# Fitting a helical minibinder to a putative endonuclease domain

The surface this binder covers is made largely of loops, with leucines and tyrosines lying among charged side chains. It belongs to a putative restriction endonuclease domain-containing protein from Epulopiscium sp. Nele67-Bin004.

Target sequence: MEAYKTELIDGKELMLASPTTTHGAIVGTLHSIINLNLGKGCTVFTDCVDVVCDEKNIFVPDITVVKNKDIHNEKVVGTPKLVIEVWSLGNKQAERQKKKQLYAIKGIPQFIEIDYLRREVVSNSLVDGGYQTTKKVEVYPIYEYENANMVDEIDHVIFVDCVGIEVDMLDVFSGEILKYVPR

The binder has 69 residues, forming two helices joined by a loop.

Starting sequence: MESDFDEAELLFLRLSDDYSNLLDWVEENGPDAMSPRQAAAAAFYQDFFDRYGGRIHRLQARRRRLAAQ

Co-folded model of the target and the binder:
């Protein structure tokens, strides 16, 4: 058993940083929402699960949804249906770009990026071997002002393709799961 | 010069821009490269935006709208 968990990025080992409480809460809430709505024969994983992109690139996404048949020798070897990354200060831009490229090459049809410091969520869909942004939301609480002229973003919704549901990212940032219980 | 924003609003927008620039820098260089001054600034900005993020977001939207006119 390893003393710590690493990723391989272009053949170099990178230690996983310990998550912040904010990171953990977002991942846990998303995992719960997805798991409550997941179809038979699929599993949703949180951290510490290897996704094998190639021999030099083995990543550990914050959330991975995959068909059970695509898991081999305790690793995700086949192509996930969804990967979600929750970015922090420890994730350099070069790392983010490399992962995005390799997830597209792997053929992952949806890639969701959450930057909780910027309170920004981006959904990317695979089109012709690359990702195109299909939705970008900023996740700030609705702020009640007396000024009726205020223009505000009212749409925090990201569609999660593999479970076929709309997820309000404000619920994710606040830990709300009860809205997402089926039936 | 003439401005569509009062002094407090301009300060909020400037702090928002400064935070974004710091985050961009850290994403390029890594958090281990931050000076103690930069680390203190990051903590200050995070606390500030936790408190005022909704207001800042609306100011940014207003600025974008005015720039499009």

All structures and outcomes here come from computational prediction rather than measurement, so real binding may differ. Each round alters the current lead, meaning the best design so far, and is judged against it.

## The second helix

What happens when G53I gives a glycine in helix 2 a branched side chain? The variant underperforms the starting design in silico. G53 only grazes target Y140, and with isoleucine the binder has no reliable predicted placement, perhaps because there is little room here.

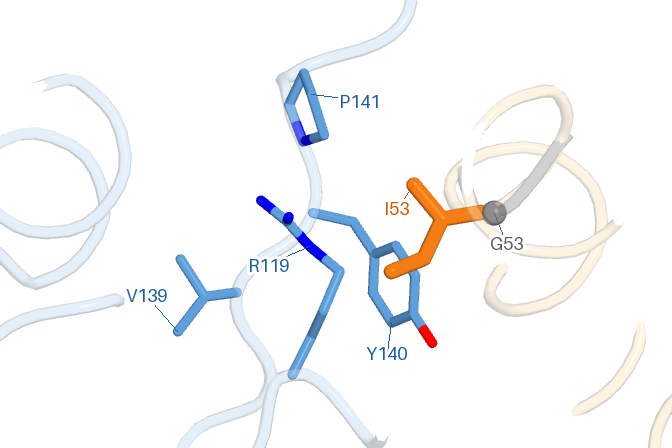
G53I is overlaid on the earlier pose near target Y140 and P141, with the old side chain gray, the new one orange and target residues blue. Here and below, any dashes link polar atoms that lie close in one sampled model; the description keeps to bonds found in a majority of the models.

How do two tyrosines in helix 2, H57Y and R64Y, fare? They also underperform. Binder H57 hydrogen-bonds to target E138 and rests against it and Y140, while binder R64 just reaches E138. The variant's pose is uncertain; losing the histidine is a plausible cause, but neither change is tested alone.

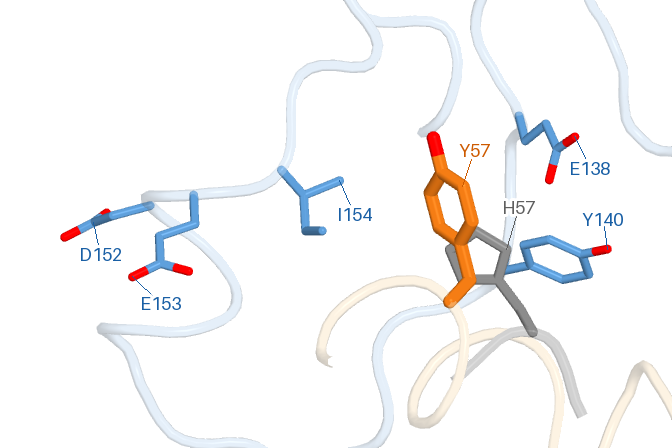
H57Y is shown with target E138 and Y140.

## The first helix, the loop and their neighbors

What does E27Y do near the end of helix 1? It outperforms the start in silico and becomes the current lead. The glutamate forms salt bridges with target R96 and R118 but sits near the negative D115. Tyrosine keeps the backbone hydrogen bond to target Q93, packs against L89, R96 and D115, and hydrogen-bonds to D115. Relieved repulsion and broader packing probably outweigh the lost salt bridges.

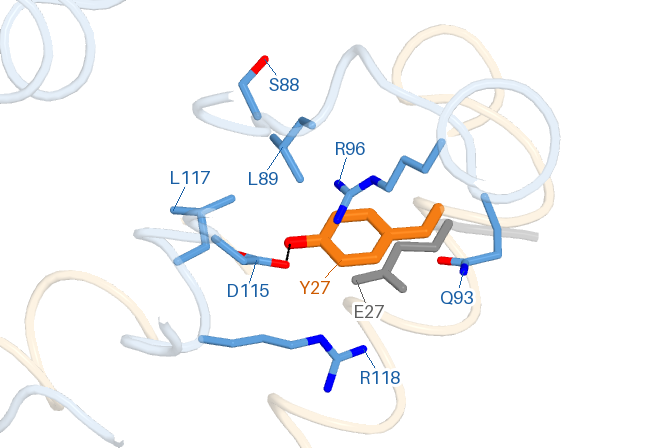
E27Y is shown among target L89, Q93, R96, D115 and R118.

What about S20Q in helix 1, G30Y in the loop, and R51Y and G53D in helix 2? Together they underperform the current lead by a wide margin. Binder S20 hydrogen-bonds to target R118, whereas the other three original residues only skim the surface. The variant cannot be placed with confidence, and no single change can be blamed.

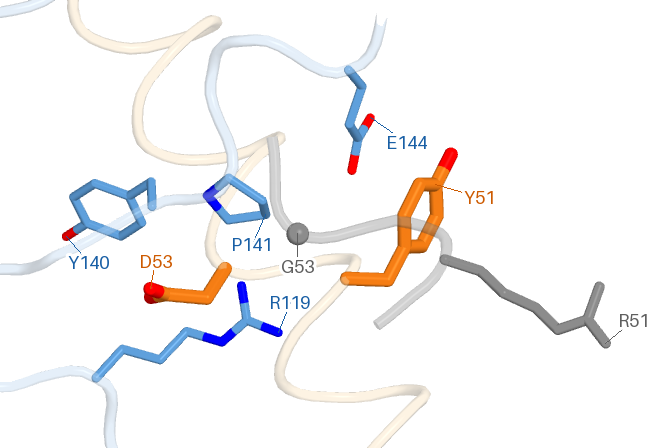
G53D and R51Y are overlaid on the earlier pose near target Y140, P141 and E144.

And P31N in the loop, with Q46F, R51E and R58H in helix 2? This set outperforms in silico, and all four changes carry forward. Where glutamine only brushed target L117, F46 lies against Y116 and L117, and binder Y19 gains a hydrogen bond to the L117 backbone. N31 keeps target L89 but loses G90, E51 has no stable contact, and H58 touches target M150 less than arginine did. Aromatic packing is a tempting explanation, though this round does not isolate it.

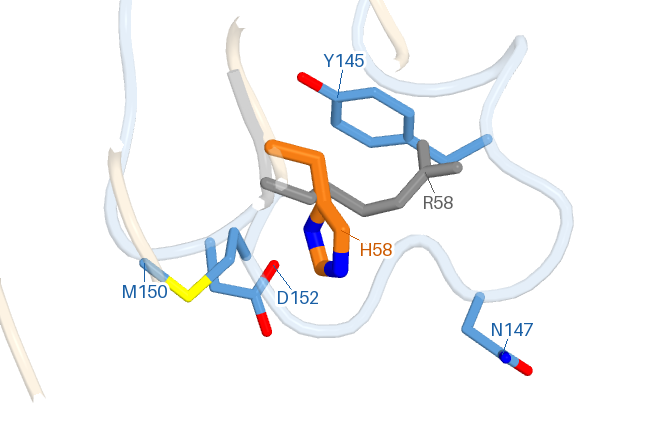
R58H is shown near target Y145, N147 and M150.

Suppose Y27E restores the glutamate, alongside M34F in the loop and G53F and R55F in helix 2: what follows? The design underperforms heavily, with no dependable pose. It gives up the tyrosine's contacts and R55's packing against target Y145, and adds rings where M34 and G53 lightly touched target L89 and Y140. Any of these could contribute.

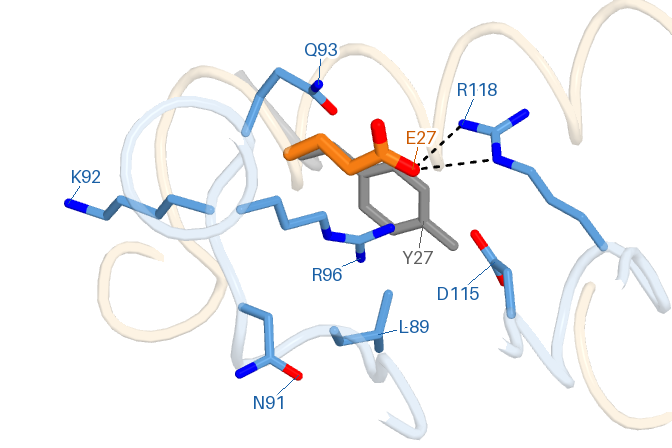
Y27E is shown with target L89, R96, D115 and R118.

## The outer ends of the helices

Where do A8E, early in helix 1, and A61R, late in helix 2, take the design? The pair outperforms in silico and joins the current lead. Neither alanine has a lasting target contact, nor does E8. R61, however, forms salt bridges with target E146 and E153 and packs against I154. Binder R65 also pairs with E153, while binder R55 and H58 settle against target Y143 and E146, respectively. Positive charge meeting an acidic patch is the likely reason, although A8E may play a part.

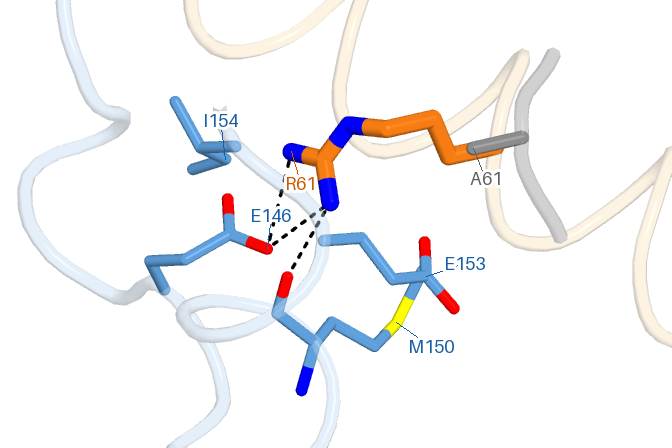
A61R is shown with target E146, M150, E153 and I154.

## Along the contact face

How does the end of helix 1 respond to Y27K and E28W? The variant strongly underperforms, and its placement becomes unreliable. Y27 fits against target L89, R96 and D115, while binder E28 hardly meets target K92. Lysine removes the ring and may repel R96, but the bulky tryptophan could also matter.

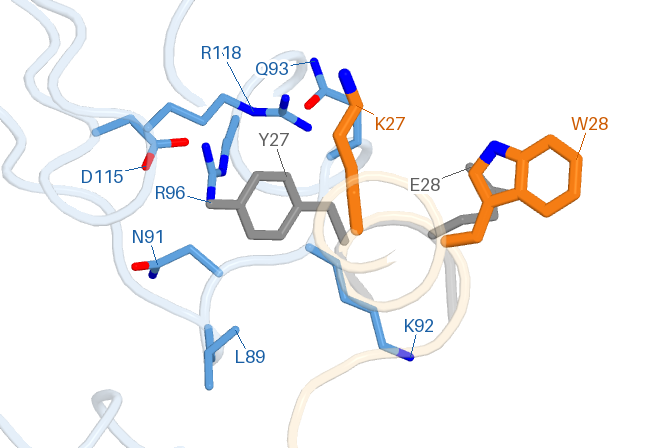
Y27K and E28W are overlaid on the earlier pose near target L89, K92, R96 and D115.

What comes of pairing D24F in helix 1 with H57S in helix 2? It underperforms by a long way in silico. The changes remove D24's salt bridge to target R118 and the histidine ring that meets target E138 and Y140. No trustworthy pose remains, and either loss might be responsible.

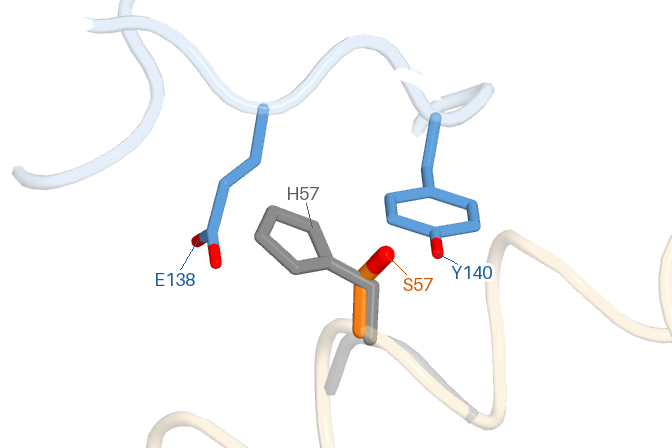
H57S is overlaid on the earlier pose beside target E138 and Y140.

What is the effect of G53L alone in helix 2? Leucine underperforms markedly. As with isoleucine, a glancing contact with target Y140 gives way to an uncertain pose, which suggests that this spot cannot accommodate bulk.

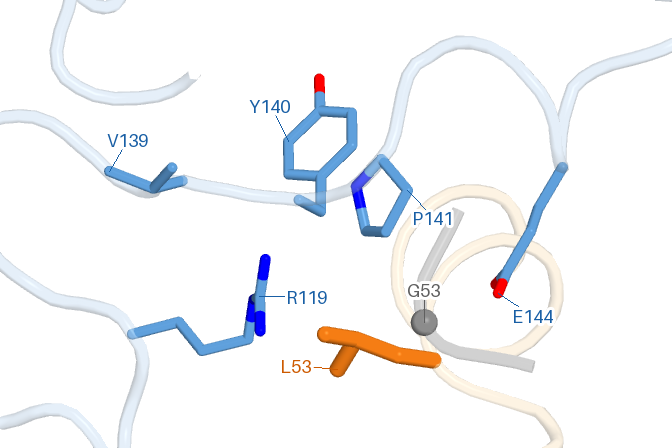
G53L is shown near target V139, Y140 and P141.

What if L23S puts a small polar residue in helix 1? The design underperforms severely and no longer docks convincingly. L23 nestles against target L117 and R118. Arginine's long carbon stem offers a nonpolar surface, and serine is probably too short and polar to cover it or the neighboring leucine.

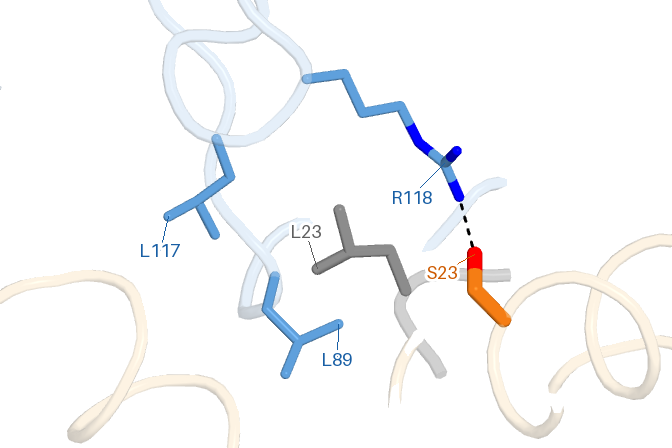
L23S is shown with target L89, L117 and R118.

How does F46A in helix 2 compare with the current lead? It underperforms greatly in silico. The phenylalanine spans target T22, Y116 and L117, whereas alanine holds no consistent contact. This single change supports the idea that the ring's packing matters.

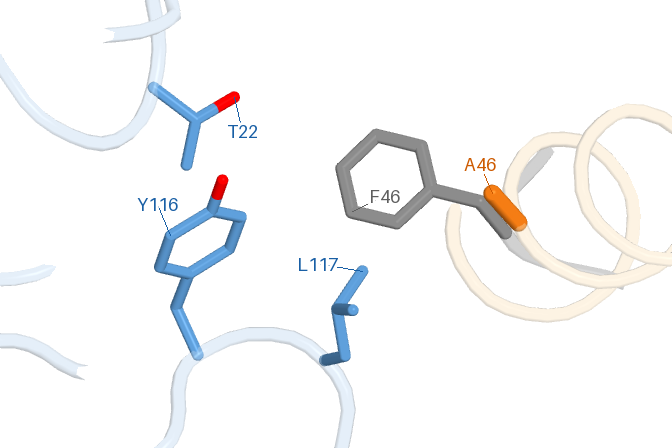
F46A is shown with target T22, Y116 and L117.

What about exchanging a ring for a branched chain with Y19I in helix 1? This too underperforms by a large margin. Y19 leans on target L117, but isoleucine finds no steady partner. Binder F46 also loses target Y116, and binder H58 loses its packing on target E146, so the tyrosine may help position the whole binder.

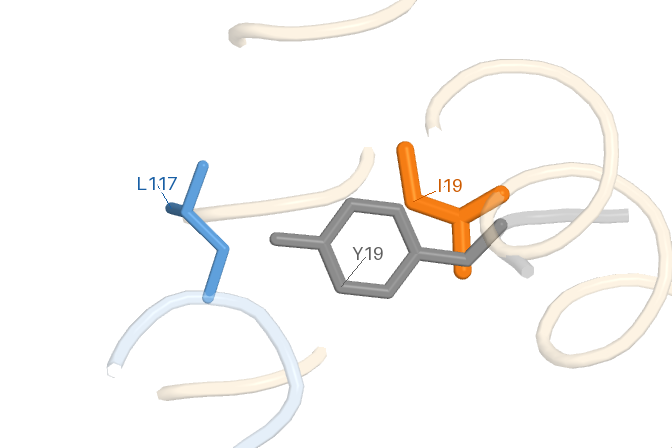
Y19I is shown beside target L117.

How does a small addition to helix 2, G53S, turn out? It underperforms in silico. Serine packs against target Y140, which glycine scarcely touched, and binder D50 gains a salt bridge to target R119, but binder R65 loses its bridge to target E153. Even a small side chain may shift how the helix sits.

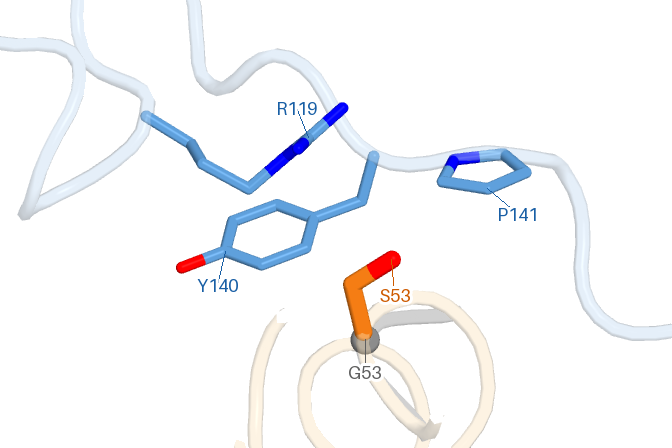
G53S is shown with target R119, Y140 and P141.

What do S20G in helix 1 and R64K in helix 2 bring? They perform about level with the current lead, which stays. S20's hydrogen bond to target R118 dwindles to a faint touch, and R64's salt bridge to target E138 disappears. Both interactions therefore seem dispensable, at least in this combination.

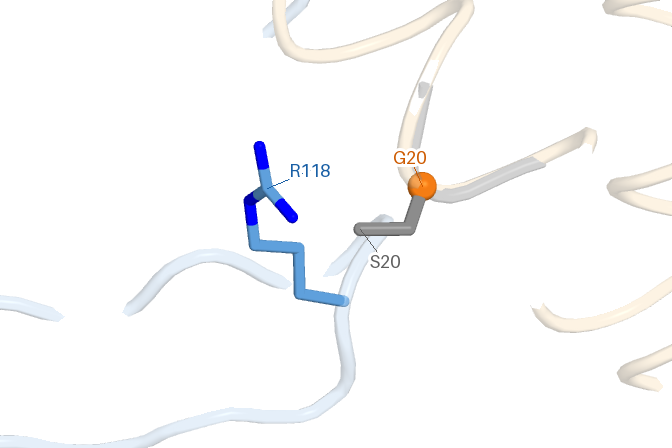
S20G is shown beside target R118.

What results from L23I in helix 1, N31D and M34T in the loop, and F46W in helix 2? The combination underperforms sharply, leaving the pose in doubt. In the current lead, L23 and F46 both meet target L117, while N31 and, faintly, M34 meet target L89. Altered shapes around L117 may fit poorly despite similar chemistry, but the contacts cannot separate this from the loop changes.

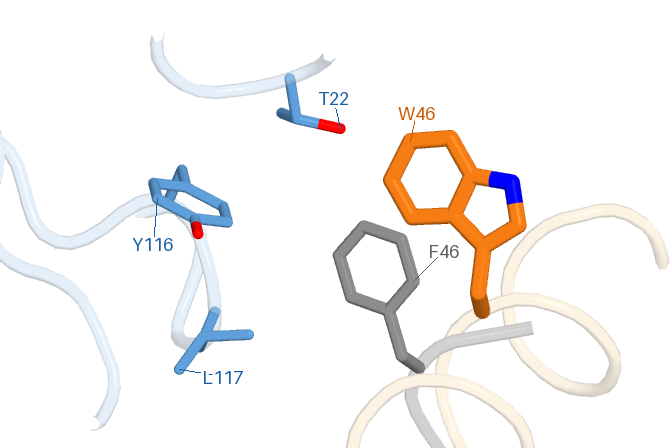
F46W is overlaid on the earlier pose near target T22, Y116 and L117.

## The whole interface

The best design carries A8E, E27Y, P31N, Q46F, R51E, R58H and A61R. It far outperforms the start in silico, and its interface is confidently predicted.

Final sequence: MESDFDEEELLFLRLSDDYSNLLDWVYENGNDAMSPRQAAAAAFYFDFFDEYGGRIHHLQRRRRRLAAQ

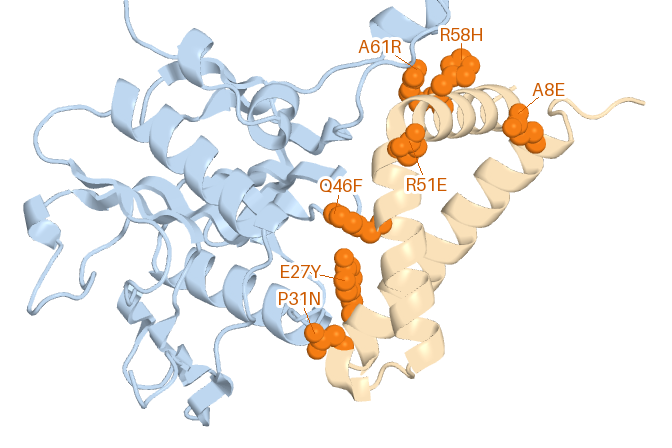
The final complex shows the target in pale blue and the binder in pale orange, with side chains that differ from the start as orange spheres.

The predictions favor a binder that surrounds target L117 with large nonpolar or aromatic side chains. Binder Y19, L23 and F46 do this, and replacing any one with the smaller residue tried is very costly. At binder position 27, they prefer tyrosine to glutamate, probably because it can both pack on target L89 and hydrogen-bond to D115.

Evidence for the charged and polar contacts comes from combined changes and is less direct. It favors arginine at binder position 61 facing target E146 and E153, aspartate at 24 facing target R118, and histidine at 57 against target E138 and Y140. Binder S20 and R64 appear more negotiable.

The predictions argue against shrinking the side chains around target L117, placing an acid beside target D115, or replacing binder G53, where glycine outperforms every alternative tried, even serine.